# Antibody contacts at a loop and its flanking helices in MntR

A phenylalanine on a short loop marks this site on the bacterial transcriptional regulator MntR. Its ring offers a hydrophobic surface, while the loop backbone and neighbouring helices offer polar partners.

Target sequence: MDIHESGEMYLETILRLSLKNEIVRSIDIAQEMGFSKPSISRAMKTLKENGYITINPDTGSIKLLEKGKEVAEKIYERHQVLTKCIEYLGVPHDKAQDDACRIEHVISDESFEALKSHMKEHRKEEGWS

Starting antibody Fv: VH: QVQLQESGPGLVKPSETLSLTCTVSGFTYTILEIHWVRQAPGKGLEWLGVIDPDGNTYYNTPFTSRLTISVDTSKNQFSLKLSSVTAADTAVYYCARLRSSSIDHWGQGTLVTVSS VL: EIVLTQSPDFQSVTPKEKVTITCRASQSVINALHWYQQKPDQSPKLLIKHASESVSGIPSRFSGSGSGTDFTLTINSLEAEDAATYYCQQIFEDLSTFGQGTKLEIK

This is the structural model for those sequences.
């Protein structure tokens, strides 16, 4: 089953929360994303069925599987790079984060890598602040 | 500003299909959780159903055979269709956005009257 | 289906009094219980989320408490503008429900 933009957001959120907490459950994801618990619980079931995550049946603890971690880390990197790129162009942090969230799911790998490389070269020449 | 606005015909004949559109105006994403709620004149709020961020729909039990909720994500336009209506379906219909795990924004509502 | 039963159905109240409205769920919803105010001819407005969390722009005289099955909305020092109908809602499982409503009128 193809993963959609929402699925990418869920996996990135699981990754981000796992960096802060020992245990991540559906309710933590719901609170972080602002969706209802039943909507997130259904999404987690789908991600589990498609091999992206595991859910511990006793604790509800959610863990990324290899497939899920690959997606989450990709989106996480895109978010970081795009946010900084947009900020460099003079956009305030909050707006830059919002715009990065919209772009990170739809940008092609080729375009993202080209943008990342261009920003790396430009950063060295201008001494990123 | 983000706003939800319901639209559709105010009068529907019995046995026909009630069809409503909820347009989310302003800057929005394709990732929304939208609930539909109705209120018969002088009565309380009745939850109809939801379309979740993944596009899945869930309907209140009495409506599972008659209700269809859908979305056109390219337009941030949500639709409700209720088939085989009777006078009991006369109500104000609301679309409502869930944010922060609760419904934080309601449309202004549209009255639909089912009458011959 | 989780049934929410509010009490009372109707209450006539005096300004500046403390008002409490209860909502009882037929089974636990933990804290996935929210309160709304609806004035005549208006859309509902969120007052309290997650049983007890404040909402930006809502006067501090509104507060919520409870968890599991028993919930309370409290209005400390009622004002005339608080005449409205109040609803609780659970968003705990796939099918959400509302309480039947509590109408407050000013004496």

The prefixes H: and L: mark the binder's heavy and light chains, each numbered sequentially, and unprefixed residues belong to the target. None of these binders has been made or assayed, so all structures and binding effects are predictions. Each variant is built on the best design so far, the incumbent.

## The serines and helix faces around F35

There is reason to expect that H:E33→L + H:D54→W makes binding far weaker than in the starting design. H:E33 hydrogen-bonds to S36 and S39, and H:D54 to S6 and Y10. The variant has no reliable placement on the target. Hydrophobic side chains probably suit these hydroxyl groups poorly, though the effects of the mutations cannot be separated.

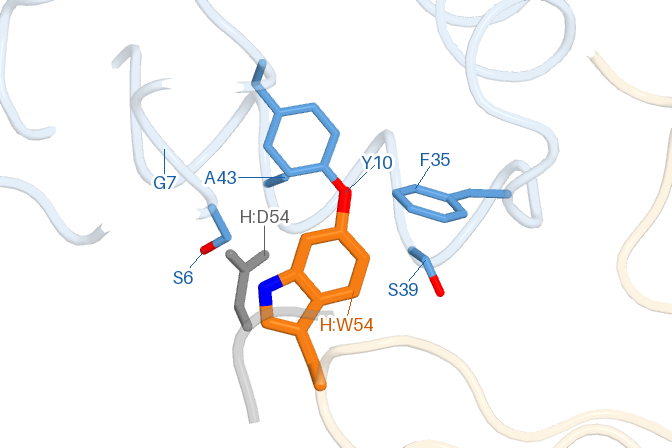
H:D54→W, with the old side chain gray, the new one orange, and target residues including S6, Y10 and F35 blue. Throughout, dashed lines are the polar contacts of just the one model drawn; the discussion ignores those that don't recur across predictions.

The H:P53→Y + L:A32→E variant is a stronger predicted binder than the start and becomes the incumbent. Where proline touches only F35, H:Y53 also reaches S6 and M9. L:E32 lies against I27 and hydrogen-bonds to Q31, whereas alanine has no lasting contact. Elsewhere, L:I30 meets I27, L:F92 meets K37 and H:S101 bonds to the A30 backbone, while H:I31 leaves E5 and S6. The longer reach of either new side chain could explain the gain.

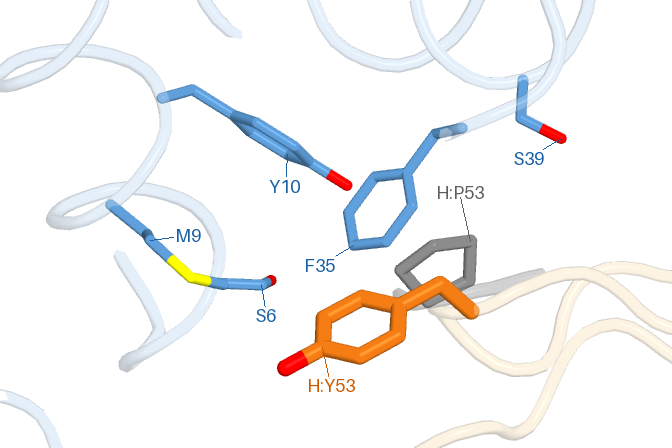
H:P53→Y beside S6, M9 and F35.

## The I27, K37 and P38 flank and the heavy-chain contacts

With H:Y58→H + L:E32→V, computed binding comes out far weaker than for the incumbent. The mutations shrink the ring resting on R42 and remove the hydrogen-bond partner of Q31. No dependable complex emerges, so either loss may be responsible.

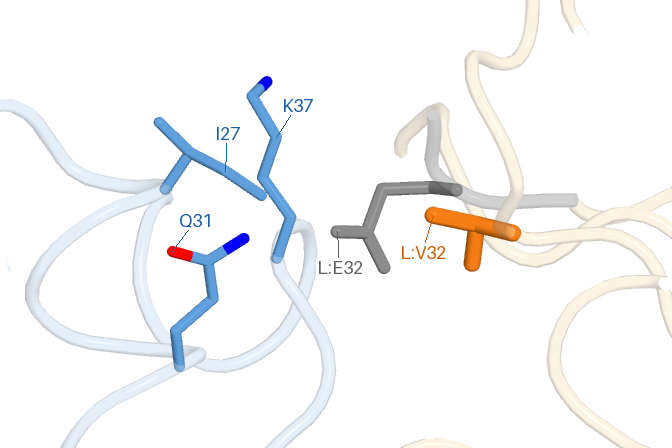
L:E32→V beside I27, Q31 and K37.

Predicted affinity after H:D54→N + L:E32→L + L:F92→L stands far below that of the incumbent. H:N54 keeps the bond to S6 but loses Y10. L:L32 touches I27 and K37 but cannot hydrogen-bond to Q31, and L:L92 only grazes K37 and P38, where the ring sat against K37. Lost carboxylates and looser packing may both contribute.

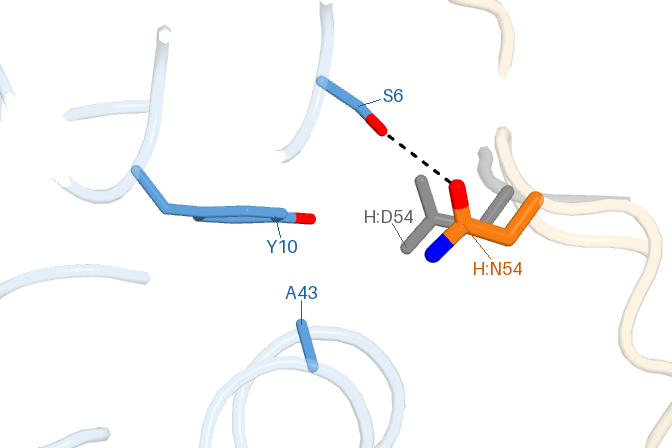
H:D54→N beside S6, Y10 and A43.

When H:S100→T + L:I91→E + L:F92→Y is modelled, the complex is greatly destabilized. In the incumbent, H:S100 bonds backbone to backbone with G34, L:I91 rests on P38 and L:F92 on K37. The variant's geometry is uncertain, but placing a charge against the nonpolar ring of P38 is one plausible cost.

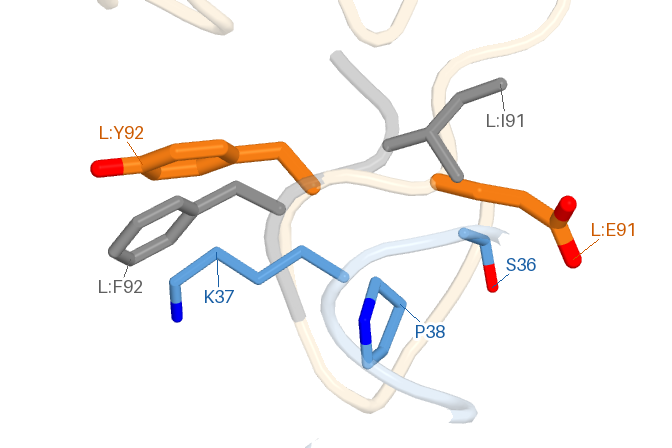
L:I91→E + L:F92→Y beside S36, K37 and P38.

Carrying L:I30→Q + L:I91→V + L:F92→Y, the binder is predicted to bind worse than the incumbent. Packing against I27, P38 and K37 gives way to glancing contacts, and the binder shifts. H:L98 leaves F35, while H:S101 exchanges its bonds to A30 and G34 for the K37 backbone. This suggests that the light chain helps position CDR-H3.

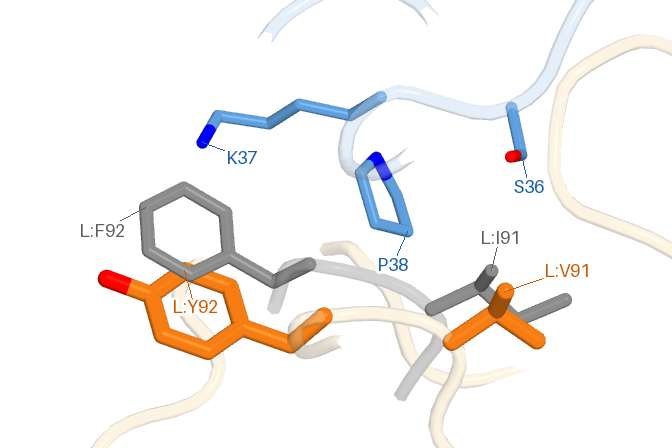
L:I91→V + L:F92→Y beside S36, K37 and P38.

## The G34–S36 loop and its light-chain border

H:L98→F + L:I30→L can be expected to make binding weaker. H:F98 still covers F35 and S36, but L:L30 loses I27 and the binder moves. Although H:E33 and H:V50 gain packing, H:D52 loses its salt bridge to R42, H:Y53 leaves F35, and H:D54 loses its bond to Y10. The bulkier ring may displace CDR-H2, though the light-chain mutation could also contribute.

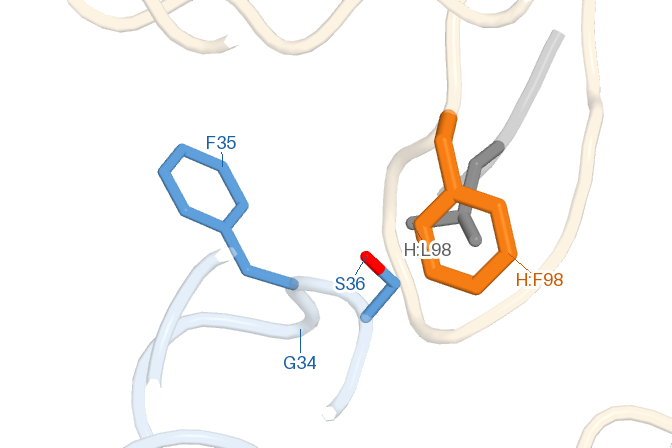
H:L98→F beside G34, F35 and S36.

The L:F92→M + L:E93→R variant, set against the incumbent, is a far weaker predicted binder. It gives up the ring on K37 and reverses a charge at the edge of P38. Its placement is unresolved, so repulsion between the new arginine and K37 is only a possibility.

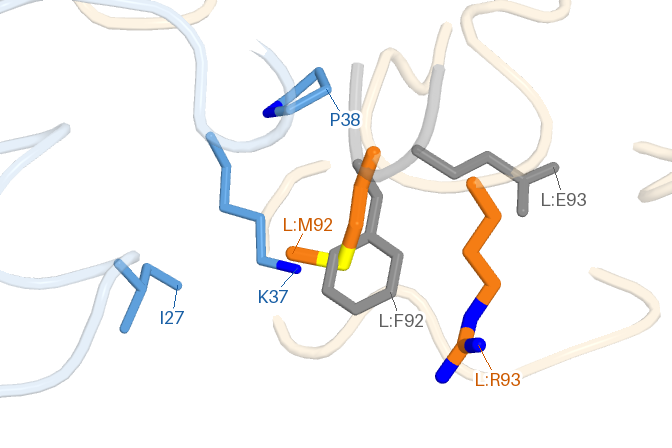
L:F92→M + L:E93→R, overlaid on the incumbent's pose near I27, K37 and P38.

With H:Y58→I + H:S101→E + L:E93→R, modelled binding comes out far weaker than for the incumbent. H:Y58 ordinarily lies against R42, L:E93 skims P38, and H:S101 bonds to the backbone of A30, G34 and F35. No credible arrangement is found for the variant. Glutamate may fit badly so close to backbone carbonyls, but the other mutations are also suspects.

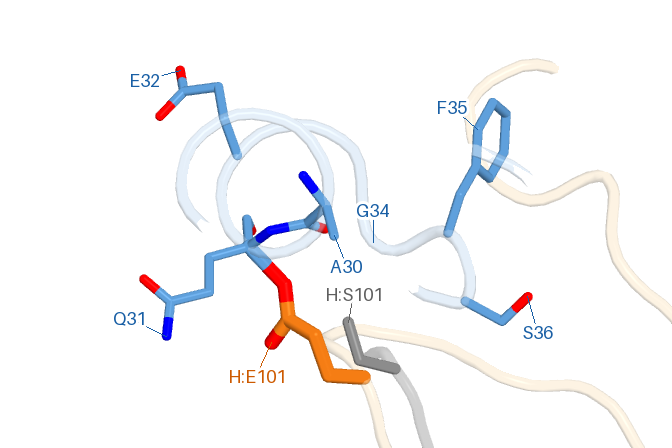
H:S101→E beside A30, G34 and F35.

## CDR-H2 and CDR-H3 around F35

Computed affinity after H:D52→L + L:E32→S stands below that of the incumbent. H:L52 trades the R42 salt bridge for packing on F35 and S39, while the short L:S32 loses I27 and Q31. As the binder shifts, H:I31 gains S6, M9 and F35, but H:Y53 leaves F35, H:S101 leaves A30 and L:I30 leaves I27. The cost cannot be assigned to the salt bridge alone.

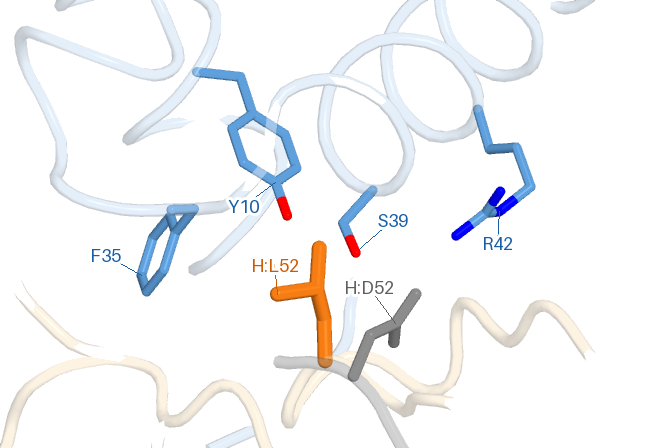
H:D52→L beside F35, S39 and R42.

When H:S100→Y + L:E93→L is modelled, the complex is severely destabilized. H:S100 holds G34 through its backbone, and L:E93 only brushes P38, so the old side-chain contacts explain little. The variant has no trustworthy pose, but a large ring might disturb the approach of CDR-H3.

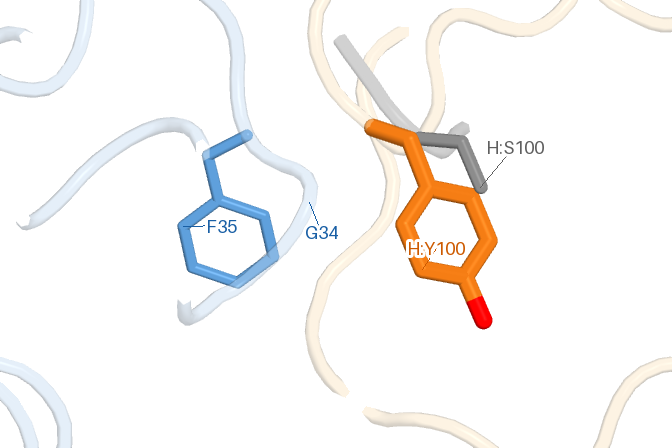
H:S100→Y, overlaid on the incumbent's pose near G34 and F35.

Carrying H:Y53→P + H:R99→G + H:S101→G, the binder is predicted to bind better and becomes the incumbent. The restored proline touches only F35, and H:I31 takes over S6 and M9. H:G99 grazes G34 as arginine did, while H:G101 keeps the backbone bond to G34 but loses A30 and F35. Light-chain packing on I27 and P38 also recedes. These contacts do not readily explain the gain, although the glycines may let CDR-H3 settle with less strain.

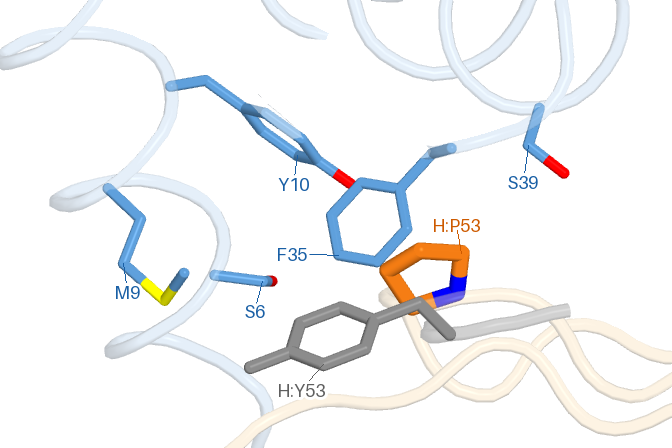
H:Y53→P beside S6, M9 and F35.

## The S39–R42 helix and the rim

There is reason to expect that H:D52→M + H:P53→T makes binding stronger, and both mutations are carried forward. H:M52 gives up the R42 salt bridge to lie against F35 and S39, while H:T53 loses proline's contact with F35. H:I31 now reaches F35 and H:N56 hydrogen-bonds to R42, though H:D54 no longer rests on Y10. Better enclosure of F35 may outweigh the losses. Leucine at H:52 touches the same residues in a weaker variant, so side-chain shape or the accompanying mutations probably matter.

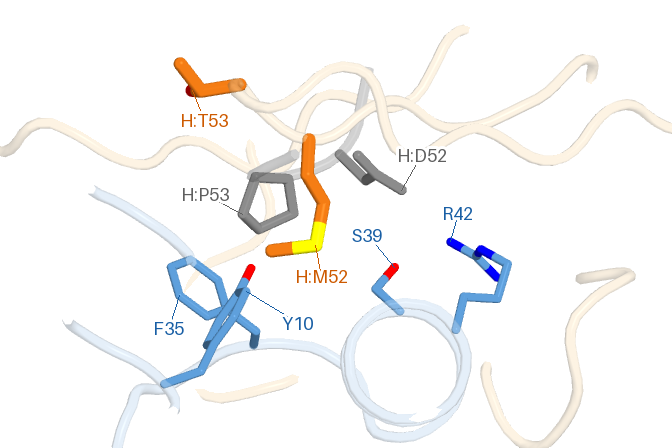
H:D52→M + H:P53→T beside Y10, F35, S39 and R42.

The H:D54→N + H:N56→R + L:I91→V variant is a far weaker predicted binder than the incumbent. It alters the partner of S6, replaces the asparagine bonded to R42 and the S39 backbone, and trims a marginal contact with S36 and P38. Its new contacts cannot be established, but arginine facing R42 is a likely liability.

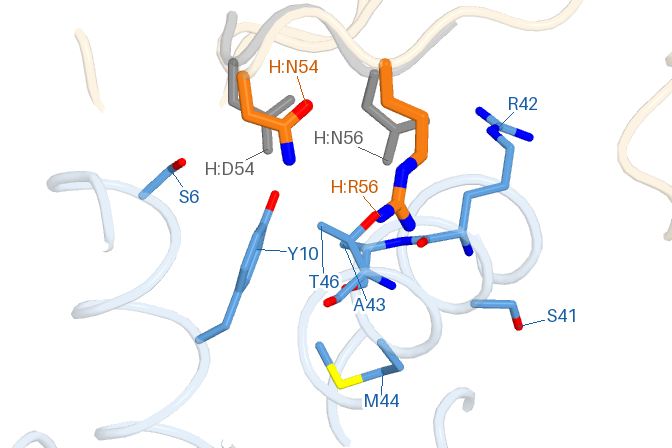
H:D54→N + H:N56→R, overlaid on the incumbent's pose near S6, Y10 and R42.

With H:T28→S + L:N31→D, predicted binding comes out far weaker than for the incumbent. H:T28 only skims R102, L:N31 has no persistent partner, and the variant cannot be placed reliably. The contacts leave this large loss unexplained.

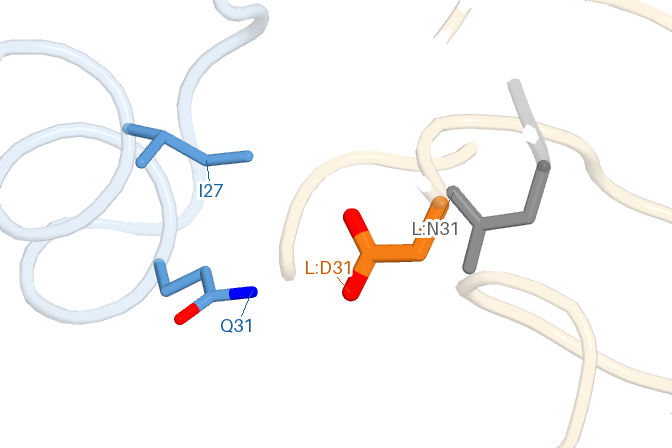
L:N31→D beside I27 and Q31.

## The whole interface

The best design carries H:D52→M + H:P53→T + H:R99→G + H:S101→G + L:A32→E. Its interface is confidently modelled, and its predicted binding is far better than that of the start.

Final sequence: VH: QVQLQESGPGLVKPSETLSLTCTVSGFTYTILEIHWVRQAPGKGLEWLGVIMTDGNTYYNTPFTSRLTISVDTSKNQFSLKLSSVTAADTAVYYCARLGSGSIDHWGQGTLVTVSS VL: EIVLTQSPDFQSVTPKEKVTITCRASQSVINELHWYQQKPDQSPKLLIKHASESVSGIPSRFSGSGSGTDFTLTINSLEAEDAATYYCQQIFEDLSTFGQGTKLEIK

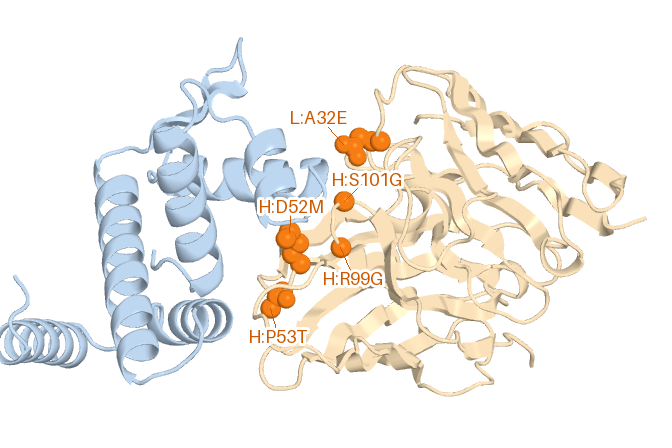
The final complex, with the target pale blue, the binder pale orange, and side chains that differ from the start as orange spheres.

The predictions favor aliphatic side chains around F35, supplied by H:I31, H:M52 and H:L98. Around them, they favor carboxylates at H:33 for S36 and S39 and at H:54 for S6. R42 is met by the amide of H:N56, the ring of H:Y58 and a salt bridge from L:D94. Small residues at H:99 to H:101 appear to suit the backbone pairing with G34, and the preferred light chain retains L:I30, L:E32, L:I91 and L:F92.

The predictions disfavor variants that enlarge CDR-H3 side chains, remove the acids facing the serines, or introduce arginine near K37 or R42. Even conservative mutations at the rim can be costly. Because every variant combines mutations, each single-position preference remains an inference.